# Reading a nanobody interface on a DUF1203 domain-containing protein

The nanobody studied here covers a patch of a DUF1203 domain-containing protein made of a helix, the strand and loop leading into it, and a stretch near the N-terminus. All structures and binding outcomes below are computed, not measured.

Target sequence: MVTTTRTAFLIRPLPAEVLADLRRTDRDAGGQPPERHRAGGGEPLRCCLRDAEPGEPLLLFGYAPPLPPGPYREVGPVFAHASACAGPADGAGYPAGWRGRAQVLRAYDDRGRIVGGRRHDGDAPETVIADLFADPAVRVLHSRNVVYGCWMFAVVRS

Starting nanobody: QVQLVESGGGLVQAGGSLRLSCAASGRTFLRYALAWFRRAPGKEREFVAAIDWGNDSTYYTDSVKGRFTISRDHAKNTVSLQMNSLRPEDTAVYYCAAPGRSRPGGRYRTSWGQGTRVTVSA

Structure prediction before any mutation:
């Protein structure tokens, strides 16, 4: 008897090792030191996929989400906790606190090229994720803010 | 614009099974993923399962994995959710959803059904 395993979405935050390297080297993806801030409140933290509370110590720095080498790689600003962070809660589903936030999902193939994209209003992002992953060429999605385009998290098939 | 109607809800004992159905009408569903969400009393709507339009790949939230199965009947334009080993925590109104499409002057709007109630008693 064979038990069938179902595919799931896996939401990938900023990797903890990126922050560890940043703290050790004081250099971000662009070769610059991070900016240190106290949160005003609401800054989207990519380490744990929630908005910051007022007063939290934060880093603002350039991050290059992993893609194969090529012209579609980008460096862009992200906020994260200034100290070690445990990451998002267990069960790594879509961040509940961000469901009301409109996003653009960019779809990348295994060469790191954009092969699709979809804007959504934050209401039912899993349907849009499933729509994009229906194309077998799609390997990873990046979720980005609509107006400023900043990277928020990655999505992979599990 | 797609119209979605859910059915199959009801009262069932813990450990029991129900099959929900989502009938879709309007445009042809050749390229729409369809999903189930649920809302328990006093809670926000949460994702349950989705099925894509390409090769009918399925996606599940962790809490239902292994117990729920989503499937699609292309001939009938329906999506079903087979729910086995039901628990009181599965009590919710279940909604069918299709992704929104861009249009001039507008934003994306998810197409939602009206919901079907599932109650799982201890």
């Amino acid at each position: 008897m064979v038990t069938t395993t179902r595919t799931a979405f896996l939401i990938r935050p900023l990797p903890a090792e990126v922050l560890a390297d940043l703290r050790r080297t004081d250099r971000d993806a662009g070769g610059q030191p991070p900016e240190r801030h106290r949160a005003g409140g609401g800054e989207p933290l990519r380490c744990c996929l929630r908005d910051a509370e007022p007063g939290e110590p934060l880093l603002l720095f350039g991050y290059a989400p992993p893609l194969p080498p090529g012209p579609y790689r980008e460096v862009g600003p992200v906020f994260a906790h200034a100290s070690a962070c445990a990451g998002p809660a267990d069960g790594a589903g879509y961040p509940a606190g961000w469901r009301g936030r409109a996003q653009v999902l960019r779809a990348y193939d295994d060469r790191g090229r954009i092969v699709g994209g979809r804007r959504h209003d934050g209401d039912a992002p899993e349907t849009v994720i499933a729509d994009l992953f229906a194309d077998p060429a799609v390997r990873v999605l990046h979720s980005r803010n609509v107006v400023y385009g900043c990277w928020m998290f990655a999505v992979v098939r599990s | 614009q797609v119209q979605l109607v859910e059915s199959g809800g009801g009262l069932v004992q813990a450990g029991g099974s129900l099959r929900l159905s989502c009938a879709a009408s309007g445009r042809t569903f050749l390229r729409y993923a369809l999903a189930w969400f649920r809302r328990a009393p006093g809670k926000e709507r949460e994702f349950v399962a989705a099925i894509d339009w390409g090769n009918d790949s399925t996606y599940y939230t962790d809490s239902v994995k292994g117990r729920f199965t989503i499937s699609r009947d292309h001939a009938k334009n329906t999506v079903s959710l087979q729910m086995n080993s039901l628990r009181p925590e599965d009590t919710a109104v279940y909604y069918c959803a299709a992704p929104g499409r861009s249009r001039p002057g507008g934003r994306y709007r998810t197409s939602w059904g009206q919901g079907t109630r599932v109650t799982v008693s201890a």

Numbering is sequential along each chain and follows no antibody scheme. Every replacement is made in the binder, whose three variable loops are called CDR1, CDR2 and CDR3. Each variant is built on, and compared with, the incumbent: the best design so far.

## Trp53→Arg

Trp53 in CDR2 hydrogen-bonds to target Asp131 and rests against it and Ala134. How does arginine affect the thermodynamic favourability of binding?

Result: Predicted favourability drops sharply. No reliable pose emerges, but a flexible, charged chain may be a poor substitute for the broad ring.

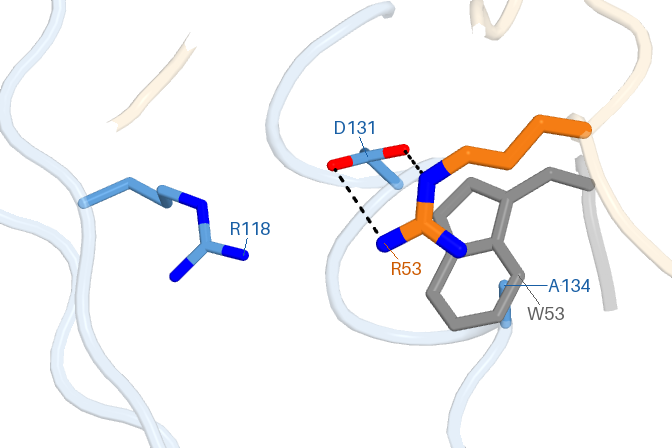
Trp53→Arg, with the old side chain gray, the new one orange, and target Arg118, Asp131 and Ala134 blue. In every panel, a dashed line is a polar contact in that particular model; the description keeps to bonds found in a majority of the models.

## Ala33→Tyr

Ala33 in CDR1 sits against target Ala130 and Asp131, its backbone hydrogen-bonding to the latter. Before tyrosine goes on the order sheet, does it hurt binding?

Result: Yes, predicted binding suffers badly. The variant cannot be placed with confidence, and the ring is probably too large for a spot so near the helix.

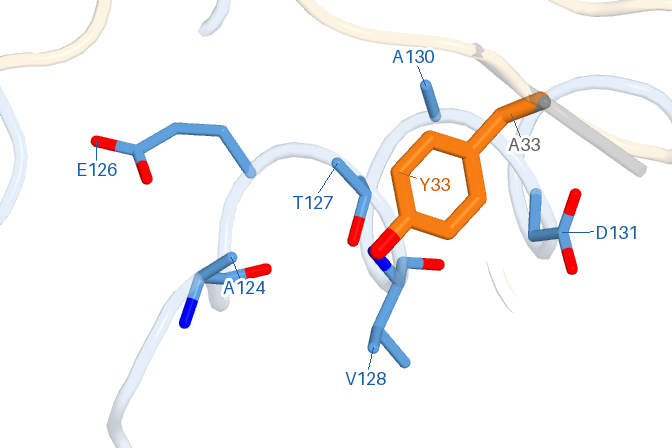
Ala33→Tyr laid onto the earlier pose, with target Thr127, Ala130 and Asp131.

## Tyr59→Arg

Tyr59 in CDR2 lies against target Ala8, Phe9 and Ala130. What happens to binding with arginine here?

Result: It likely falls a long way. The pose is uncertain, though this largely nonpolar patch plausibly suits a ring better than a charge.

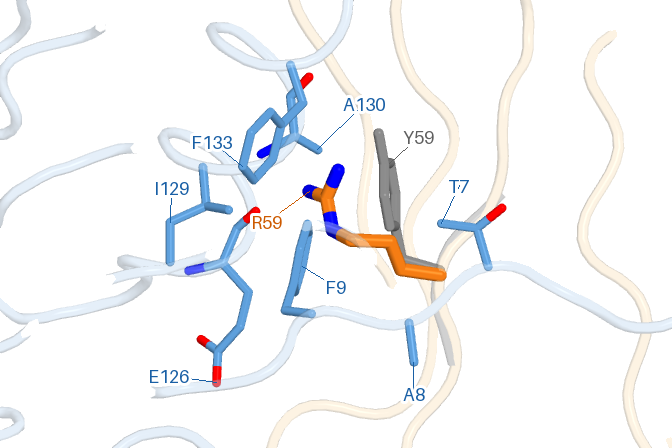
Tyr59→Arg laid onto the earlier pose, with target Ala8, Phe9 and Ala130.

## Asn55→Gly

Asn55 in CDR2 makes no lasting contact with the target. Is glycine deleterious to binding?

Result: No, it is predicted to help, and this variant becomes the incumbent. Gly55 also lacks contacts, but may let the loop turn more easily. Elsewhere, binder Thr110 gains hydrogen bonds to target Asp121, and binder Ala33 shifts its packing from Asp131 to Thr127. Binder Ala35 loses Thr127, and Trp53 loses its bond to the Asp131 backbone.

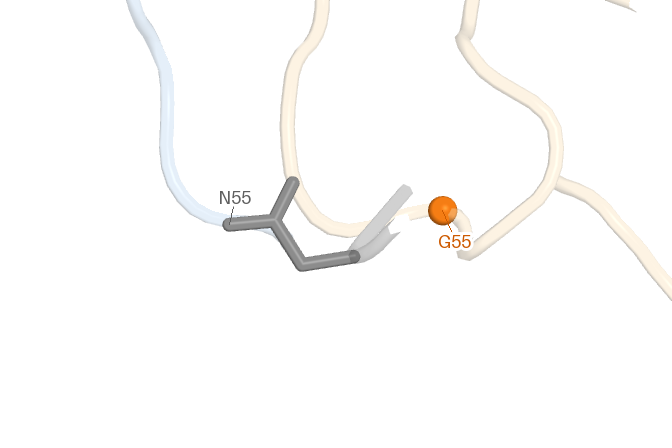
Asn55→Gly, with the old binder laid onto the new pose and no target residue near enough to draw.

## Arg109→Phe

Arg109 in CDR3 only grazes target Asp121. How does phenylalanine change the favourability of binding?

Result: Computed favourability goes far down, with no dependable pose. So faint a contact hardly explains this, although arginine's charge may complement the acidic target loop.

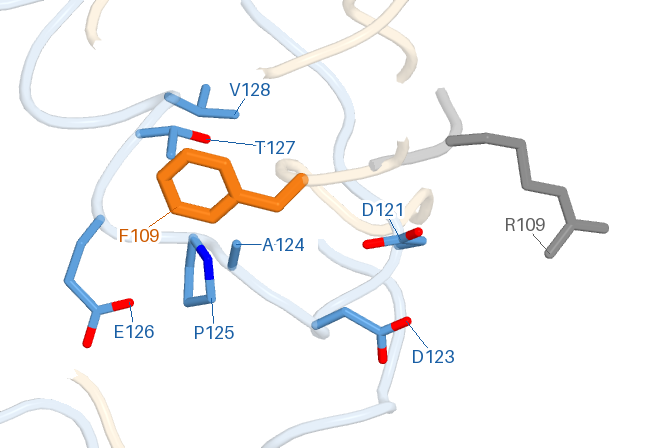
Arg109→Phe laid onto the earlier pose, with target Asp121, Asp123 and Glu126.

## Tyr59→His

In the incumbent, Tyr59 touches target Thr7, Ala8, Phe9 and Ala130. Would ordering histidine here cost any binding?

Result: Yes, the predicted cost is large, and the pose is unresolved. With arginine also faring poorly, the position seems to need tyrosine's larger, uncharged ring.

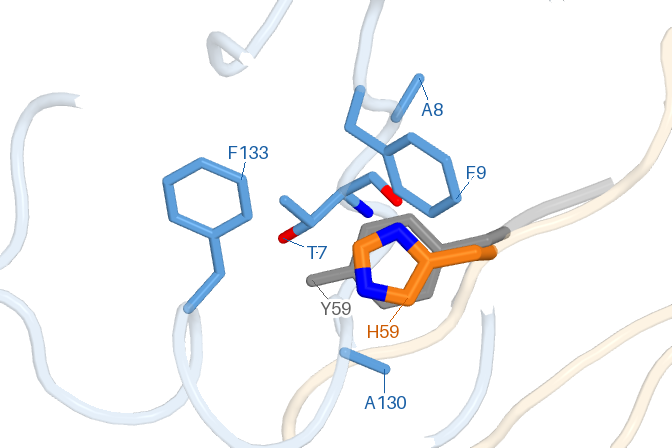
Tyr59→His beside target Thr7, Ala8, Phe9 and Ala130.

## Arg109→His

Arg109 still just brushes target Asp121. What happens to binding in the histidine variant?

Result: It likely drops steeply, and no trustworthy pose is found. Histidine is mostly uncharged, so both replacements here suggest a need for arginine's charge or reach.

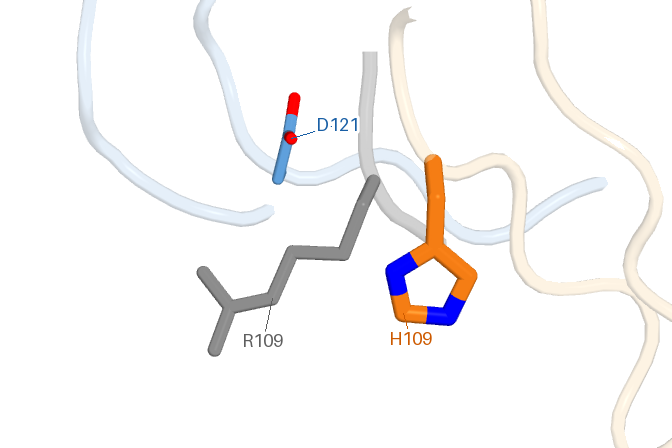
Arg109→His beside target Asp121.

## Pro104→Ala

Pro104 in CDR3 has no persistent target contact. Is alanine detrimental to binding?

Result: No, it is computed to be advantageous and is carried forward. Ala104 has no steady partner either, but the backbone of binder Gly100 gains a hydrogen bond to target Arg118. Removing proline's rigid ring may let CDR3 settle differently.

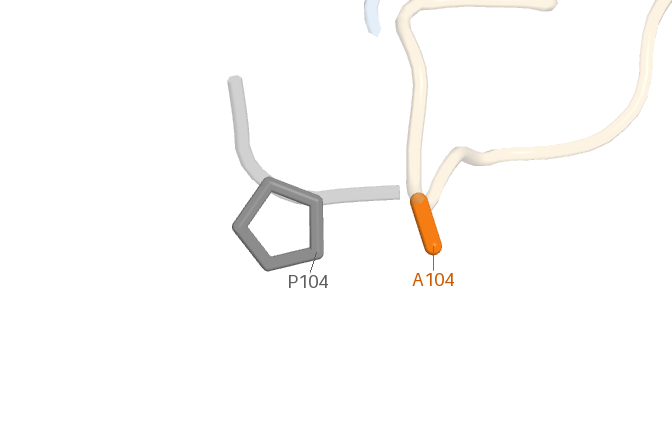
Pro104→Ala, with the old binder laid onto the new pose and no target residue near enough to draw.

## Tyr108→Ala

Tyr108 in CDR3 leans on target Arg119. Does alanine make binding more or less favourable?

Result: Much less, by prediction. Ala108 forms a backbone-to-backbone hydrogen bond with target Asp121, which apparently cannot make up for the lost ring packing.

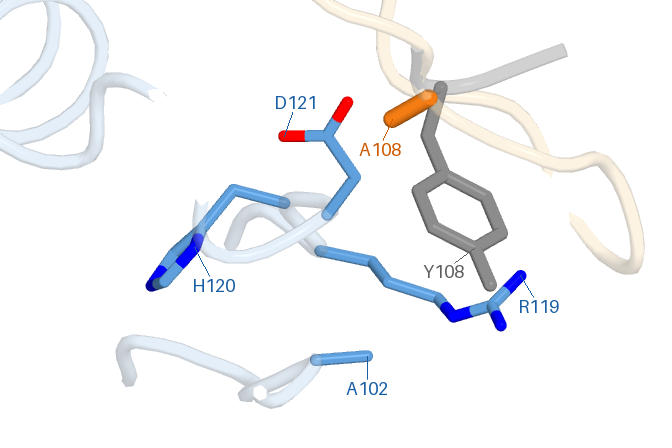
Tyr108→Ala beside target Arg119, His120 and Asp121.

## Ser57→Gly

Ser57 in CDR2 makes glancing contact with target Arg6. Before we order glycine here, does it harm binding?

Result: No, it improves predicted binding and joins the incumbent. Gly57 has no regular target contact, so the benefit may come from backbone shapes that glycine adopts easily.

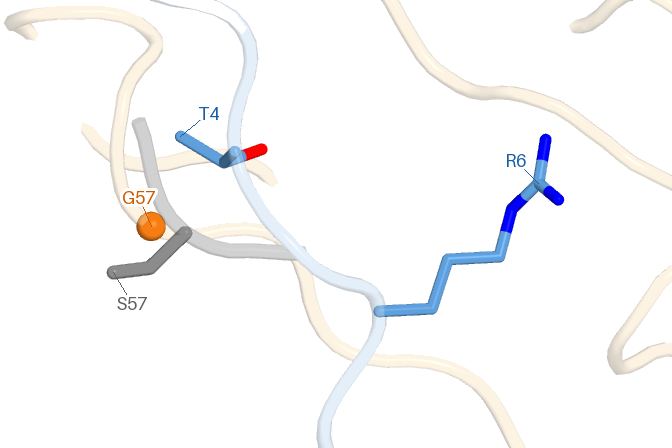
Ser57→Gly beside target Thr4 and Arg6.

## Gly55→Leu

Gly55 holds no stable contact with the target. What becomes of binding with leucine?

Result: It likely goes down. Leu55 reaches target Pro136, while binder Ala33 loses its packing against Thr127. Glycine outranks both asparagine and leucine, suggesting that loop shape matters more here than added contact.

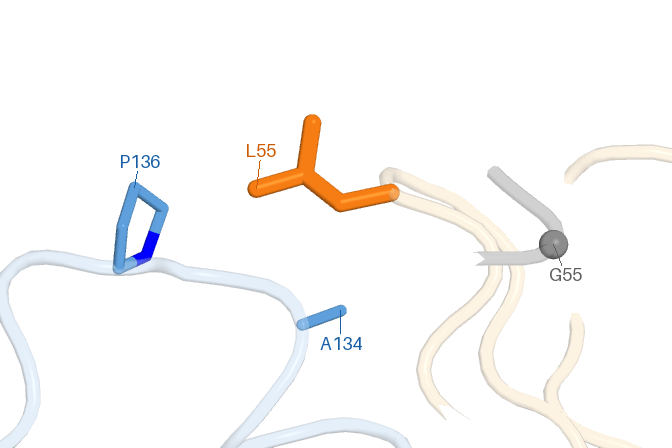
Gly55→Leu near target Ala134 and Pro136, with the old binder laid onto the new pose.

## Gly57→Val

Gly57 has no consistent partner on the target. Is valine deleterious?

Result: Yes, strongly so in the prediction. Val57 meets target Phe133, but binder Gly100 loses its bond to Arg118. Valine branches close to the backbone and may strain CDR2.

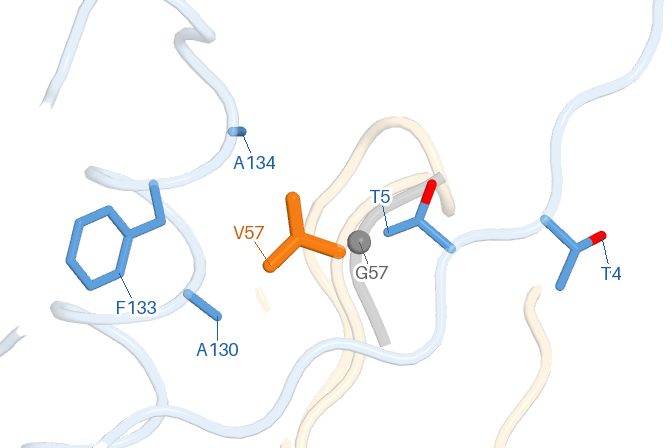
Gly57→Val beside target Thr4, Thr5 and Phe133.

## Asp52→Asn

Asp52 in CDR2 rests on target Ala134. How is the favourability of binding affected by asparagine?

Result: It is predicted to fall greatly. Asn52 still touches Ala134, so contacts do not explain the loss. Aspartate's charged group may help organise the loop.

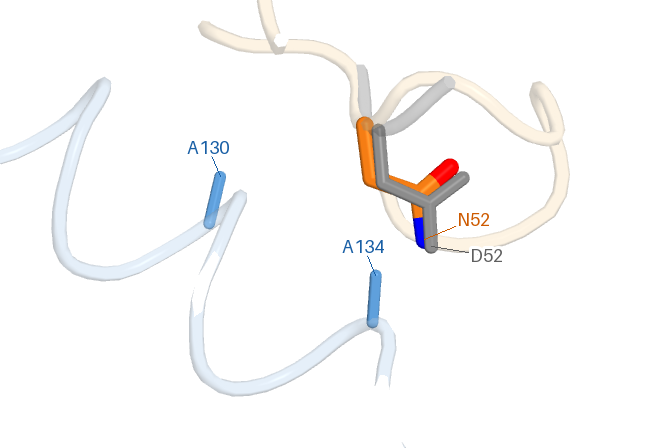
Asp52→Asn beside target Ala130 and Ala134.

## Asp56→Tyr

Asp56 in CDR2 does not steadily engage the target. If tyrosine goes on the order sheet, does binding suffer?

Result: Yes, modelled binding suffers heavily. Tyr56 only skims target Thr5, and the contacts leave the cause unclear.

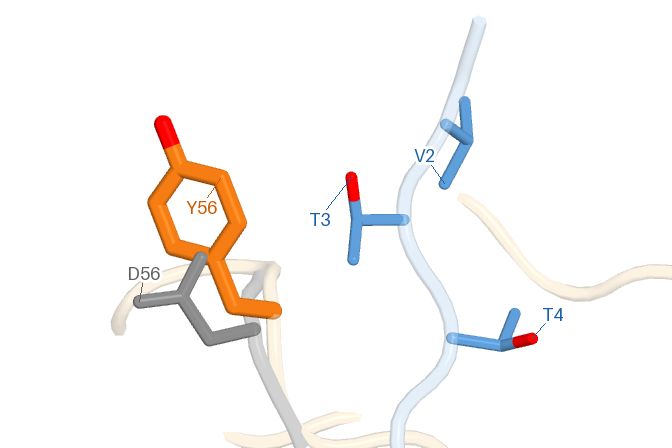
Asp56→Tyr beside target Val2, Thr3 and Thr4.

## Tyr108→Gln

Tyr108 now hydrogen-bonds to target Arg119 and lies along Arg119, His120 and Asp121. What happens to binding with glutamine?

Result: It likely declines sharply. Gln108 keeps only the packing against Arg119. Like alanine, it probably lacks the flat surface needed to cover this stretch.

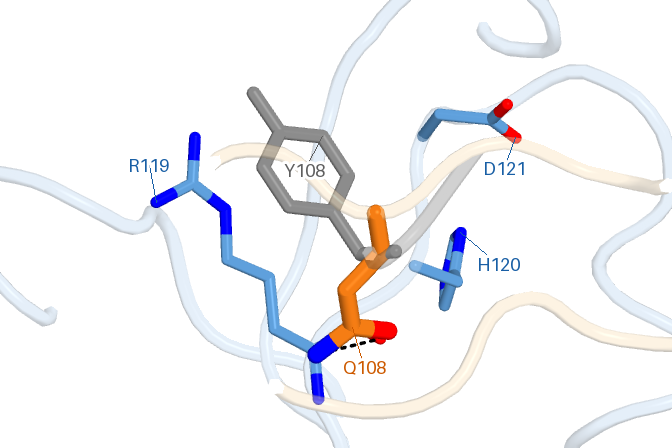
Tyr108→Gln beside target Arg119, His120 and Asp121.

## Arg101→Met

Arg101 in CDR3 lies near target Arg118, another positive charge. Is methionine harmful to binding?

Result: Yes, the expected harm is large. Met101 packs against Arg118 without the like-charge pairing, so these contacts offer no explanation. Arg101 forms a salt bridge with target Asp131 in the starting design, and some attraction may persist.

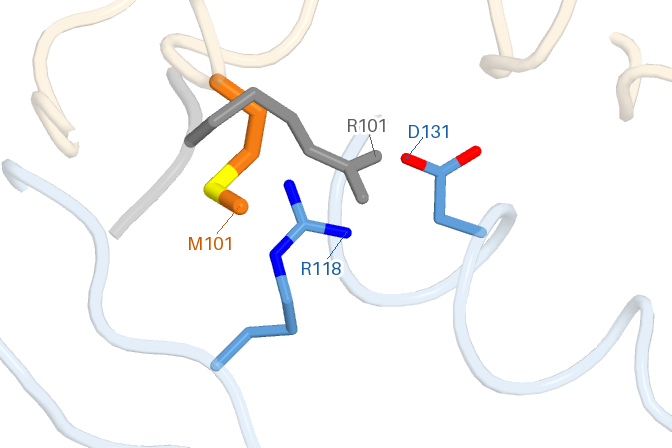
Arg101→Met beside target Arg118 and Asp131.

## Asp52→Ile

Asp52 remains against target Ala134. Which way does isoleucine move the favourability of binding?

Result: Far down, as modelled, and no clear pose emerges. Both isoleucine and asparagine remove the negative charge, which may be what this position needs.

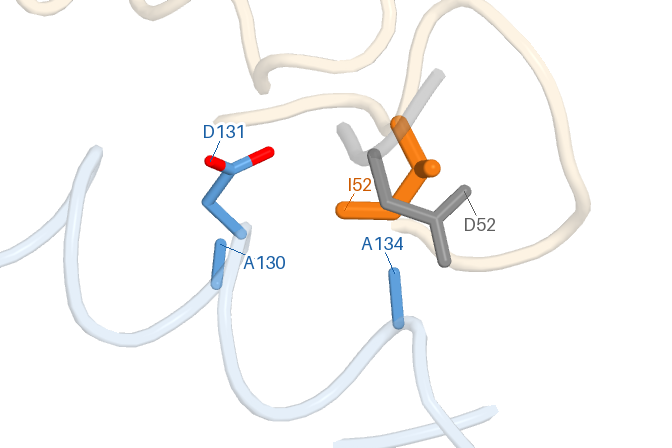
Asp52→Ile beside target Ala130, Asp131 and Ala134.

## Gly57→Lys

Gly57 still lacks a lasting target contact. Before lysine is ordered, does it hurt binding?

Result: Yes, predicted binding is far worse, and the placement is uncertain. Serine, valine and lysine all trail glycine, consistent with a turn best made without a side chain.

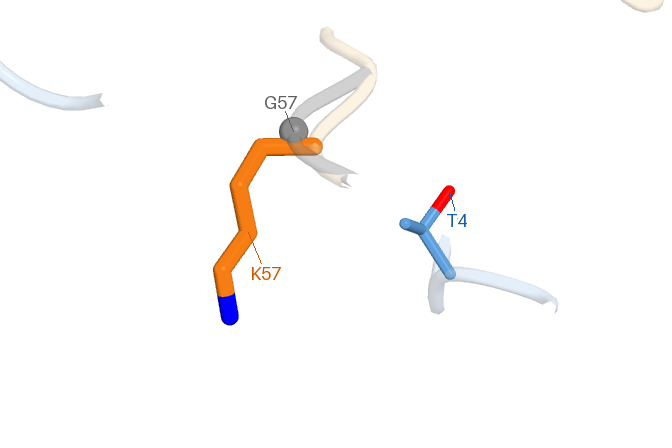
Gly57→Lys laid onto the earlier pose, with target Thr4.

## Asn55→Gly/Ser57→Gly/Pro104→Ala

The best design overall carries these three replacements. It ranks far above the start in predicted binding, and its interface is modelled with confidence.

Final nanobody: QVQLVESGGGLVQAGGSLRLSCAASGRTFLRYALAWFRRAPGKEREFVAAIDWGGDGTYYTDSVKGRFTISRDHAKNTVSLQMNSLRPEDTAVYYCAAPGRSRAGGRYRTSWGQGTRVTVSA

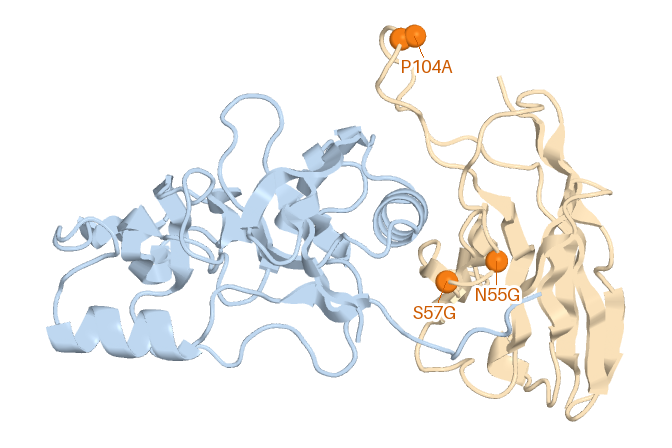
The final complex, with the target pale blue, the binder pale orange and Asn55→Gly/Ser57→Gly/Pro104→Ala marked by orange spheres.

## What this target wants from a binder

The predictions favour tyrosine at two binder positions: Tyr59 spanning the target's N-terminal stretch and helix, and Tyr108 along target Arg119 to Asp121. Against the helix, they favour a small Ala33 and an acidic Asp52. They also favour keeping binder Trp53, Asp56, Arg101 and Arg109, although the final contacts do not show why.

Other binder residues contribute but are untested by replacement. Phe37, Phe47, Pro99 and Trp112 pack along target Asp123 to Thr127, while Tyr60, Gly100 and Thr110 hydrogen-bond to target Thr7, Arg118 and Asp121, respectively.

At loop positions without steady contacts, the predictions prefer glycine at 55 and 57 and alanine over proline at 104, probably for backbone freedom. They argue against adding bulk at 33, 55 or 57, giving up the large rings at 53, 59 or 108, and removing the charges at 52, 56, 101 or 109, even when a replacement offers a new contact.